Tuning a nanobody against an ATP-grasp domain protein

The target is an ATP-grasp domain-containing protein from Nitrosopumilus sp., possibly just one domain of it: MITGSEEVILGIKRDPSFGPVLMFGLGGIYVEIFKDISFGVAPLSYKEARKMIEKTSAYRILKGSRGRAPRDIDKIVDSLIRLGQLAIDYPQIQELDINPLFVLDEGQGSIIGDARMLLKN

The starting binder is a nanobody (VHH): QVKLQESGGGLVQPGGSLRLSCASSVPVYSSFIMGWYRQAPGKQRELVAGILSNDDTRYADSVKGRFTISRDDAKNTVFLQMNSLTTEDTAVYYCNAKVAYRFSLESYWGQGTQVTVSS

Here is the predicted structure of the unmutated complex.
């Protein structure tokens, strides 16, 4: 566990009809069935990736409130865009999950806690 | 368990219109993608139209400009308005919901409704 961070999940899934799908949500102890997961279809623009984050309750936590500093939301946006491009460039990636991604304070980036990738043979 | 029930199919003349409905046992706004697929005899099931939870839409090239997907969250219902129908639109039409769980994306299908375009 990294003190002074928030945990999120980023992921890649594939849909036969829609192609690469990016997933974003709260990670760690906040993950519940059907909760707080947003989706986007690659490729993602900056605006689309930011909208994915803003539509979750994670955004309220990440932007900071009641004296808490904001987390590095721009790093999450960049990571989603890059994962979207990765899924386009490498069709053999069936699934990819980063869980948790530790999101540090604004401007300080993020740390991958764990990552899993499933390749199509 | 998500249950989907299509309605609104039938026989229609070329150039005509139909509106398909898909009633869902769960709120449609909570599904990642709601979609309409079709399968003609001897062909593979193909995407016709999809609507994402952010209201972005996608259409098969063969139906662009003629078909419109929409949803009514209050009624837990997704619609497919089909205009300017041709005999090539004859198929069984299926509703599909893609629901995200923590580490999986699961598809649920309706039983289908027949659309026949014939003079």
């Amino acid at each position: 566990m990294i003190t002074g961070s928030e945990e999120v999940i980023l992921g890649i899934k594939r849909d036969p009809s829609f192609g690469p799908v990016l997933m974003f949500g709260l990670g760690g102890i906040y993950v519940e069935i059907f909760k707080d997961i947003s989706f986007g279809v690659a490729p993602l623009s900056y605006k689309e990736a930011r909208k994915m984050i803003e539509k979750t309750s994670a955004y309220r936590i990440l932007k900071g409130s009641r004296g808490r500093a904001p987390r590095d939301i721009d790093k999450i946006v960049d990571s989603l865009i890059r994962l979207g491009q990765l899924a386009i460039d490498y069709p053999q990636i069936q699934e990819l999950d980063i869980n948790p991604l530790f999101v540090l304070d604004e401007g300080q980036g993020s740390i991958i806690g764990d990552a899993r990738m499933l390749l199509k043979n | 368990q998500v249950k989907l029930q299509e309605s609104g199919g039938g026989l229609v003349q070329p150039g005509g219109s139909l509106r398909l409905s898909c009633a869902s046992s769960v709120p449609v706004y909570s599904s990642f993608i709601m979609g309409w697929y079709r399968q003609a005899p001897g062909k593979q099931r193909e995407l016709v139209a999809g609507i994402l939870s952010n209201d972005d839409t996608r259409y098969a090239d063969s139906v662009k400009g003629r078909f419109t997907i929409s949803r009514d969250d209050a009624k837990n219902t997704v619609f497919l308005q089909m205009n300017s129908l041709t005999t090539e639109d004859t198929a069984v039409y299926y509703c599909n919901a893609k629901v995200a769980y923590r580490f999986s994306l699961e598809s649920y299908w309706g039983q289908g409704t027949q659309v026949t375009v014939s003079s």

Residues are numbered sequentially along each chain, with no antibody numbering scheme. Nothing here comes from experiment: all structures and effects on binding are computed predictions.

The target site spans strands carrying Ile9, Lys13, Asp15, Phe18, Met23, Phe39 and Val41, loop residues Ser17 and Ile37, and helical residues including Phe34 and Lys35. At the start, the binder surrounds target Phe18 with Ile33 from CDR1, Leu47 from the framework, Leu52 and Arg58 from CDR2, and Lys98 from CDR3. Further along CDR3, Val99 and Ala100 meet target Phe34 and Phe39, respectively. Each mutant is built on the working design, the best so far, and compared with it.

1. R58D replaces a CDR2 arginine that lies against target Phe18 and hydrogen-bonds to its backbone. How does this mutant compare with the working design? It is predicted to bind worse, and the mutation is dropped. No reliable pose emerges, so its contacts are unknown. Aspartate is probably too short to cover the ring, and it cannot donate hydrogen bonds as arginine does.

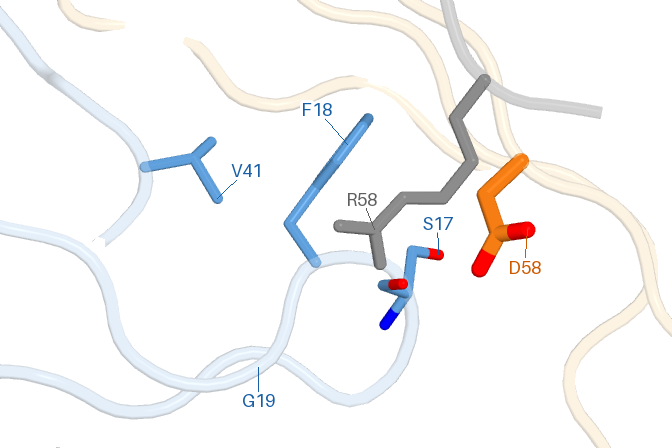
R58D near target Ser17, Phe18 and Val41, with the old side chain in gray, the new one in orange and target residues in blue. Throughout, dashed lines are the polar contacts of just the one model drawn; a bond that most other predictions lack is treated as absent in the text.

2. G50R puts a long, positive side chain on a CDR2 glycine that only grazes target Phe18. Would binding get stronger? No, it is predicted to weaken greatly, so Gly50 stays. The model cannot place this mutant with confidence. A likely reason is that the space beside Phe18 is too tight and too nonpolar for arginine.

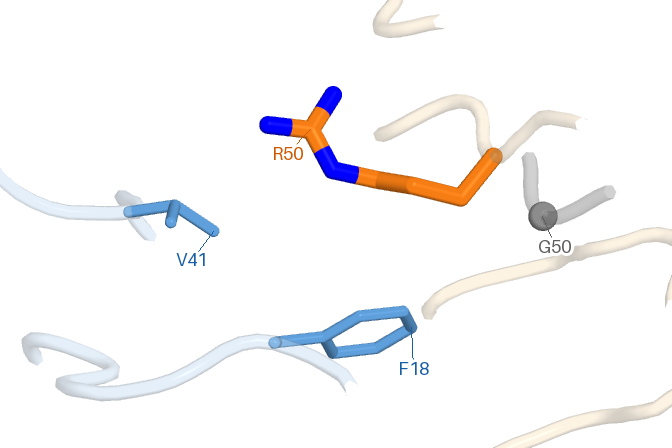
G50R beside target Phe18 and Val41.

3. S104D adds a negative charge in CDR3, where serine makes faint contact with target Lys13. Does it compromise binding? No, the prediction roughly matches the working design, which is kept. Asp104 forms a salt bridge with Lys13 but also sits near the target's negative Glu95. Attraction and repulsion may cancel, so it pays to check every neighbor of a new charge.

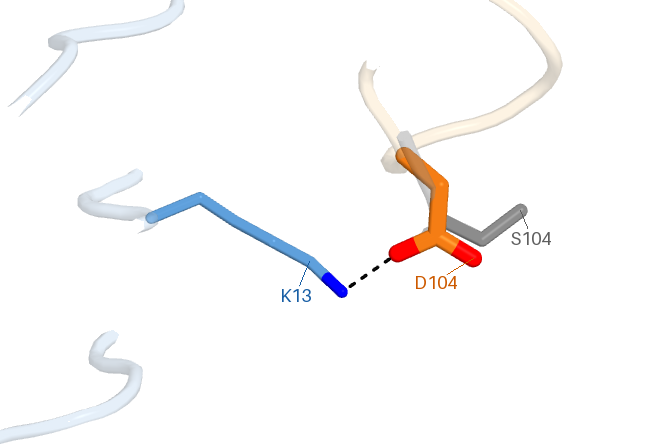
S104D beside target Lys13.

4. G50D gives the glycine at the edge of target Phe18 a short, negative side chain. Would we regret ordering this mutant? Probably: predicted binding is far worse, and it is set aside. Again there is no trustworthy pose. Since both charges fare badly here, the trouble may be the cost of stripping water from a charged group in a cramped spot.

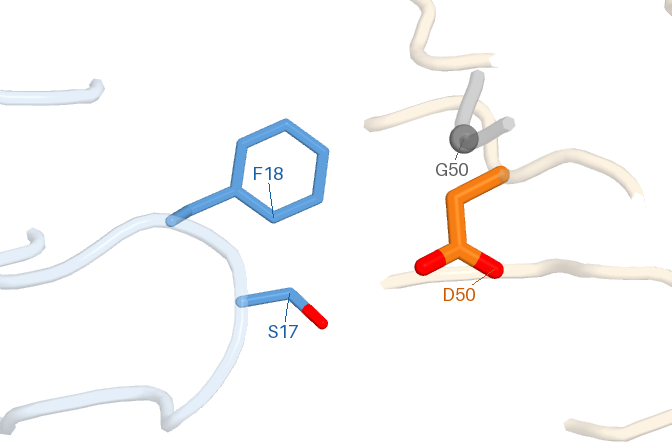
G50D near target Ser17 and Phe18.

5. I33Y and G50V together enlarge two binder residues at target Phe18: the CDR1 isoleucine that rests on it and the glycine that brushes it. How does binding compare? It is predicted to be comparable, and neither mutation is kept. Both new side chains touch Phe18, and the pose shifts. Binder Phe32 gains contact with target Asp15, Phe18 and Val41, while framework Tyr37 and Leu47 lose target Ser17. A compact, nonpolar valine can evidently be accommodated at position 50, at least alongside Tyr33.

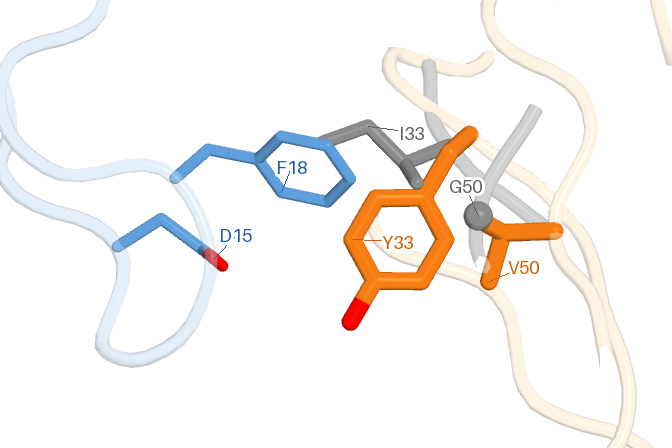
I33Y and G50V near target Asp15 and Phe18.

6. F32V shrinks a CDR1 ring that just reaches target Phe39, and Y101I replaces a CDR3 tyrosine with no consistent target contact. Would this pair strengthen binding? No, computed binding stays about the same, and the pair is left behind. Val32 still skims Phe39, and Ile101 finds no regular partner. Neither position seems to contribute much in this pose.

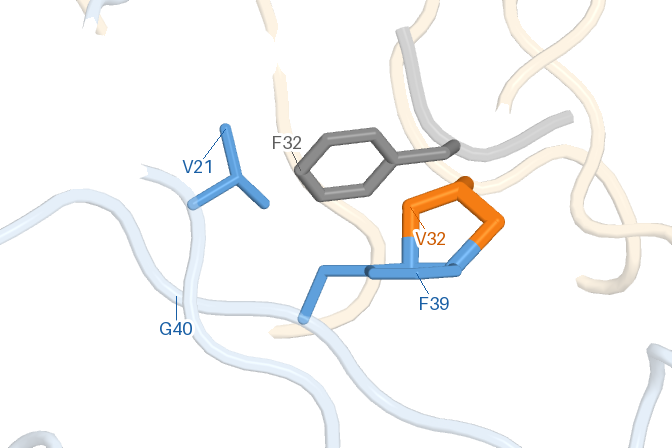
F32V near target Val21, Phe39 and Gly40.

7. L52I moves the branch point of a CDR2 side chain that sits against target Phe18 and Val41. Is binding compromised? No, it is predicted to hold about level, and the working design keeps leucine. Ile52 touches the same two residues, although binder Tyr37 loses its packing against target Ser17 and binder Lys98 loses Phe18. This hydrophobic patch appears to accept either isomer.

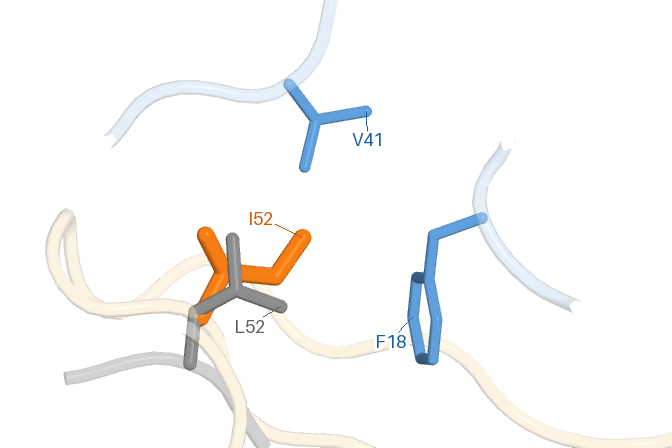
L52I beside target Phe18 and Val41.

8. G50L places a sizable hydrophobic side chain where glycine lightly touches target Phe18. Is this an order we would regret? Probably, since predicted binding gets worse, and Gly50 remains. The pose is too uncertain to read. Leucine costs less than either charged residue but lacks the tolerance seen in the valine double mutant, which suggests that size matters as well as charge.

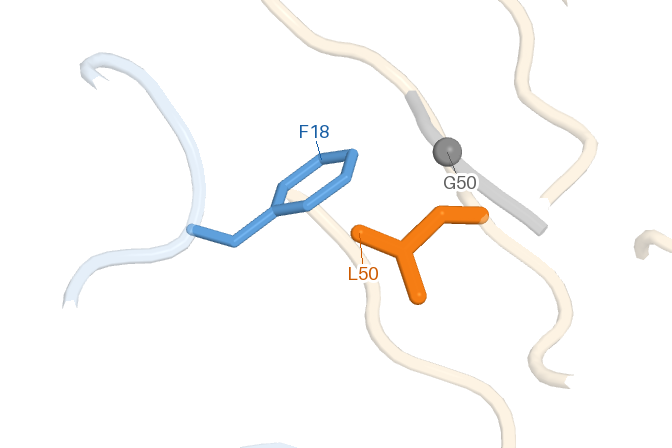
G50L beside target Phe18.

9. G50Y and R58Y bring two aromatic rings into CDR2, replacing the glycine that grazes target Phe18 and the arginine that covers it and bonds to its backbone. How does the mutant compare? It is predicted to bind far worse and is discarded. No dependable pose is found. Crowding at position 50 would fit the earlier mutants, but losing Arg58 may also hurt, and the two effects cannot be separated.

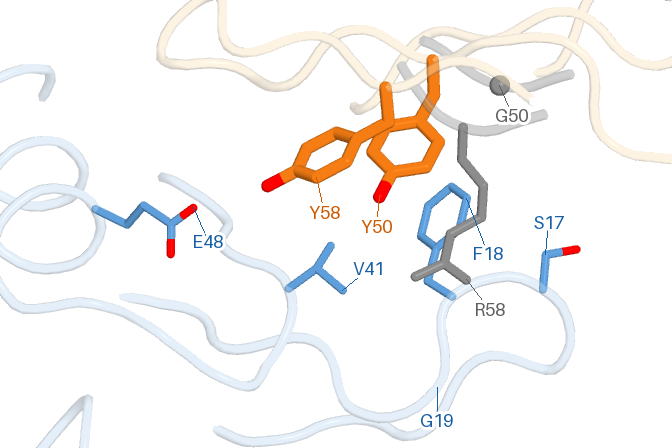
G50Y and R58Y near target Ser17, Phe18, Val41 and Glu48.

10. K98L removes the charge from a CDR3 lysine that lies against target Asp15 and Phe18 and forms a salt bridge with Asp15. Would binding get stronger? No, it is expected to stay about the same, so lysine is retained. Leu98 touches both residues without the bridge, and binder Leu52 loses Phe18. Meanwhile binder Tyr29 reaches target Phe34 and Lys35, and binder Ser30 hydrogen-bonds to the backbone of target Ile37. Either the bridge is worth little or these gains offset its loss.

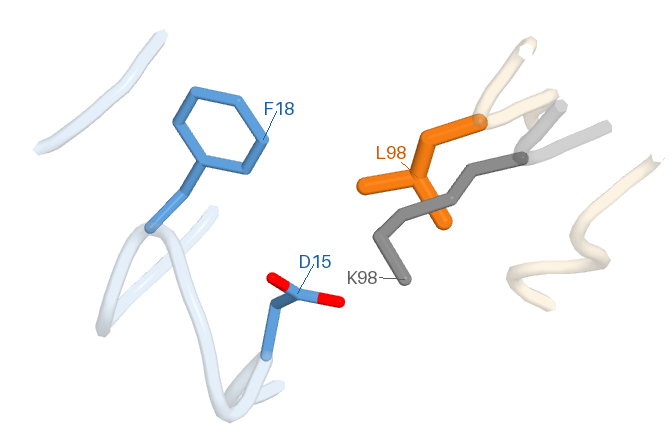
K98L beside target Asp15 and Phe18.

11. S30T adds a methyl group to a CDR1 serine that has no lasting contact with the target. Does that compromise binding? No, the prediction is about even, and the mutation is not adopted. Thr30 also stays clear of the target, which probably explains the indifference. Binder Leu47 and Lys98 lose contact with target Phe18, at no evident cost.

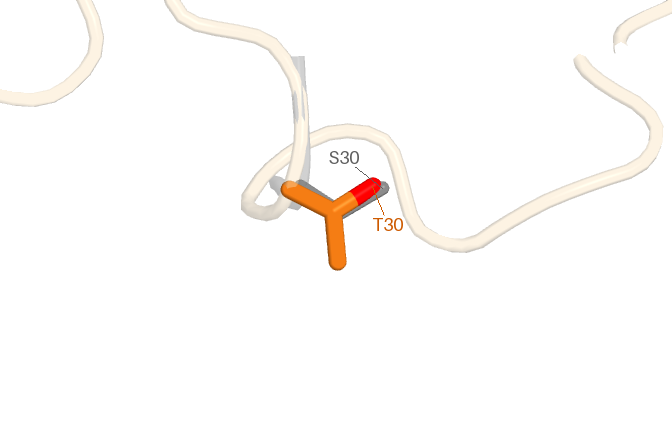
S30T, with no target residue close enough to be drawn.

12. S30Y gives that same unengaged serine the much longer reach of an aromatic ring. Would we regret ordering it? Not really: predicted binding is essentially unchanged, and Ser30 stays. Tyr30 only brushes target Lys35, presumably burying too little surface to matter.

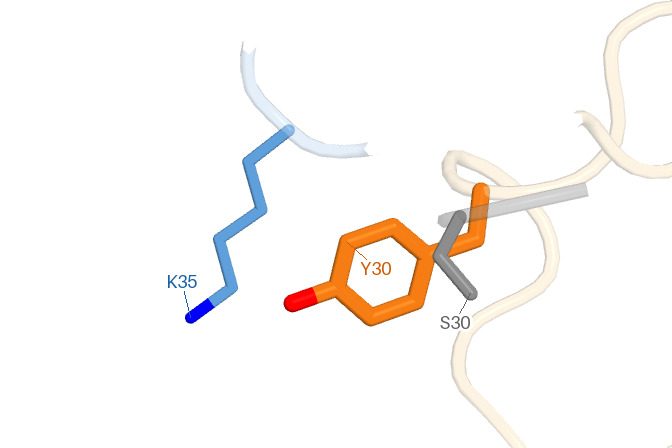
S30Y near target Lys35.

13. S31N lengthens a CDR1 serine with no regular target partner, while L52I again alters the leucine against target Phe18 and Val41. How does this mutant compare? It is predicted to bind better and becomes the working design, carrying both mutations. Asn31 lies against target Phe34 and hydrogen-bonds to its backbone, and Ile52 adds Phe39 to its contacts. Binder Tyr29, Arg58 and Leu105 also gain target Lys35, Val41 and Lys13, respectively. Because L52I alone made little difference, S31N probably supplies the gain, at least alongside Ile52. Its amide seems to reach a backbone group that serine cannot.

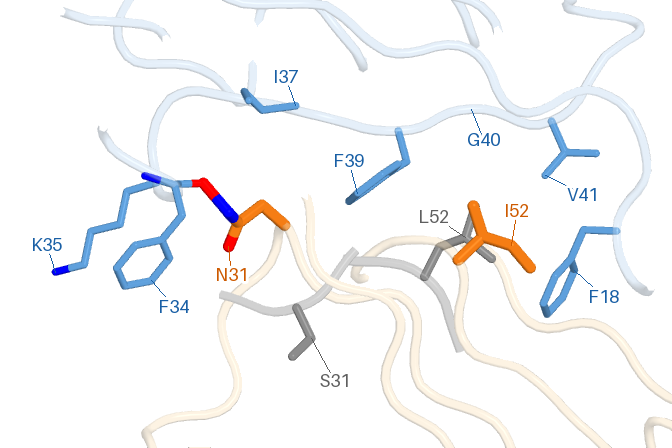
S31N and L52I, with the old binder laid onto the new pose, near target Phe18, Phe34, Phe39 and Val41.

14. I33L reshapes a CDR1 residue now touching target Phe18 and Phe39, and A100L enlarges a CDR3 residue against target Ile37 and Phe39. Would binding get stronger? No, it is predicted to stay about the same, so neither is carried forward. Leu33 adds target Val21, while Leu100 keeps Ile37 and trades Phe39 for Met23. The extra bulk appears to rearrange the hydrophobic contacts without improving the fit.

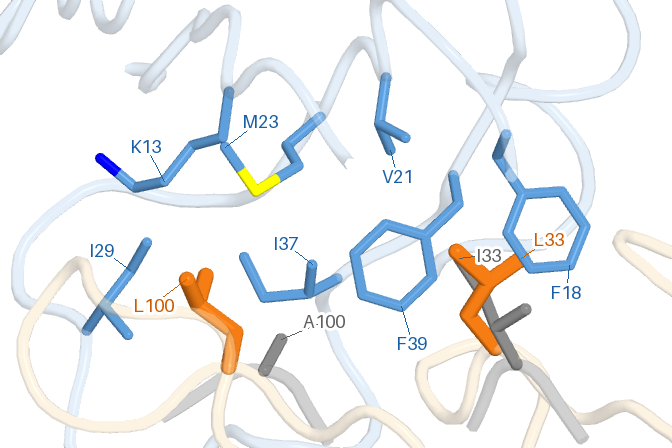
I33L and A100L among target Phe18, Val21, Met23, Ile37 and Phe39.

15. F103L replaces a CDR3 phenylalanine that rests against target Ile9. Does losing the ring compromise binding? No, it is a predicted improvement, and Leu103 joins the working design. Leucine keeps Ile9 and also reaches target Met23 and Asp97. A smaller, more pliable side chain probably settles into these strands better than a rigid, flat ring.

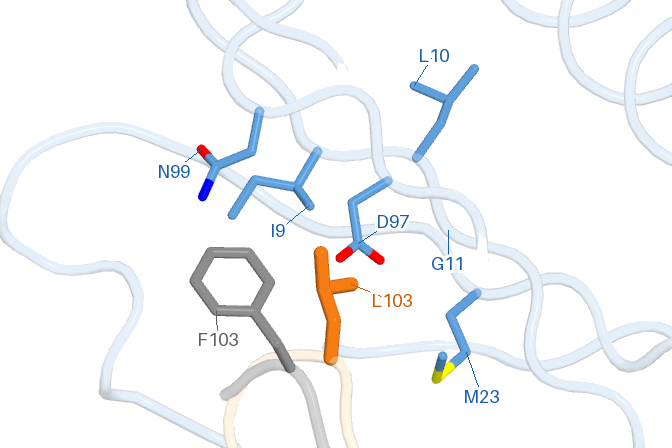
F103L near target Ile9, Met23 and Asp97.

16. R102G strips the side chain from a CDR3 arginine that leans on target Phe34. Is this a mutant we would regret ordering? No, predicted binding improves, and it becomes the working design. Gly102 makes only light contact with target Ile9, Met23 and Ile37, but its neighbor Leu103 gains target Leu10 and Gly11. Removing a bulky charge from nonpolar surroundings, or allowing the backbone to bend more freely, may let the loop sit closer.

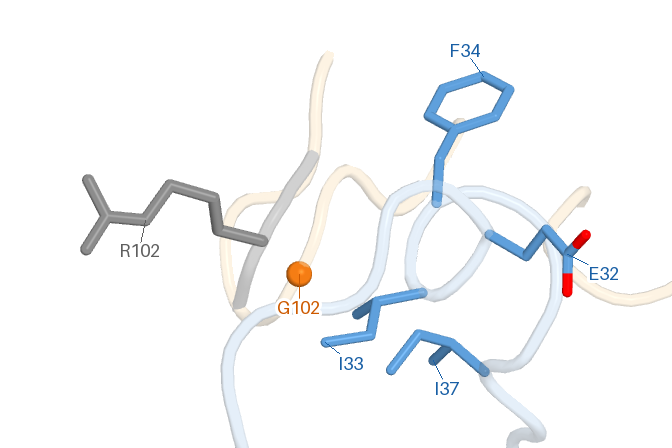
R102G near target Glu32, Ile33, Phe34 and Ile37.

17. Y101R puts a positive charge in place of a CDR3 tyrosine that by now lies against target Phe34. How does binding compare? It is predicted to be far worse, so Tyr101 is kept. Arg101 holds no consistent target contact, and binder Leu103 loses Leu10 and Gly11. The return of binder Tyr37's hydrogen bond to target Ser17 does not make up for this. Tyrosine was replaceable by isoleucine in mutant 6, when it had no partner; here it probably braces the loop, and a charged substitute suits the patch poorly.

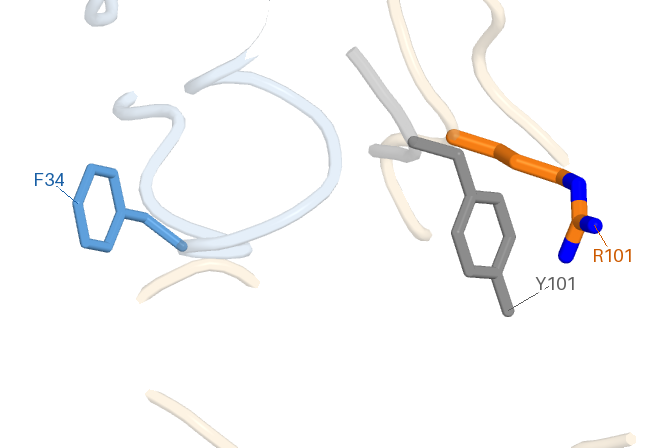
Y101R beside target Phe34.

The best design overall is mutant 16, which carries S31N, L52I, R102G and F103L. It is predicted to bind far better than the starting nanobody, with a confidently modelled interface.

Its sequence is: QVKLQESGGGLVQPGGSLRLSCASSVPVYSNFIMGWYRQAPGKQRELVAGIISNDDTRYADSVKGRFTISRDDAKNTVFLQMNSLTTEDTAVYYCNAKVAYGLSLESYWGQGTQVTVSS

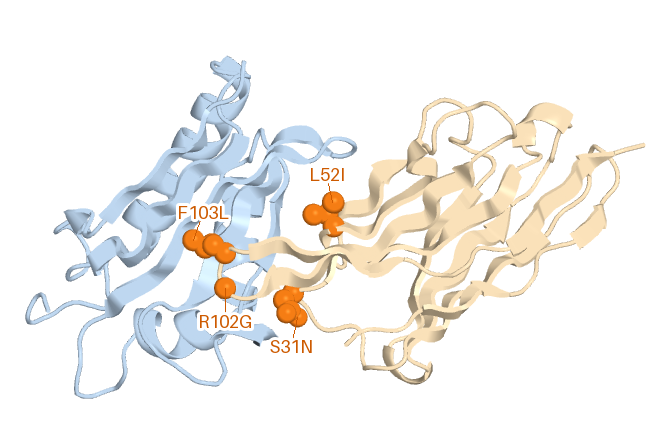
The final complex, with the target in pale blue, the binder in pale orange and side chains that differ from the start as orange spheres.

What does this target want from a binder? The predictions favor close, largely hydrophobic cover of target Phe18, Phe39 and Val41, shared among binder Ile33, Leu47, Ile52 and the long side chain of Arg58. Binder Lys98 adds a salt bridge to target Asp15, though leucine served about as well when tried, and binder Asp55 pairs with target Lys51.

Around target Phe34, the predictions favor an asparagine at binder position 31 to hydrogen-bond to the backbone, with Val99 and Tyr101 providing nonpolar contact. Toward target Ile9 and Met23, they favor glycine at 102 followed by leucine at 103, whose backbone also hydrogen-bonds to target Lys13.

They argue against charged or large side chains at binder position 50, aspartate at 58, and arginine at 101 or 102. Extra bulk at 30 or a negative charge at 104 brings no predicted benefit. At this site, a side chain that fits and lets its neighbors settle appears to count for more than a larger one.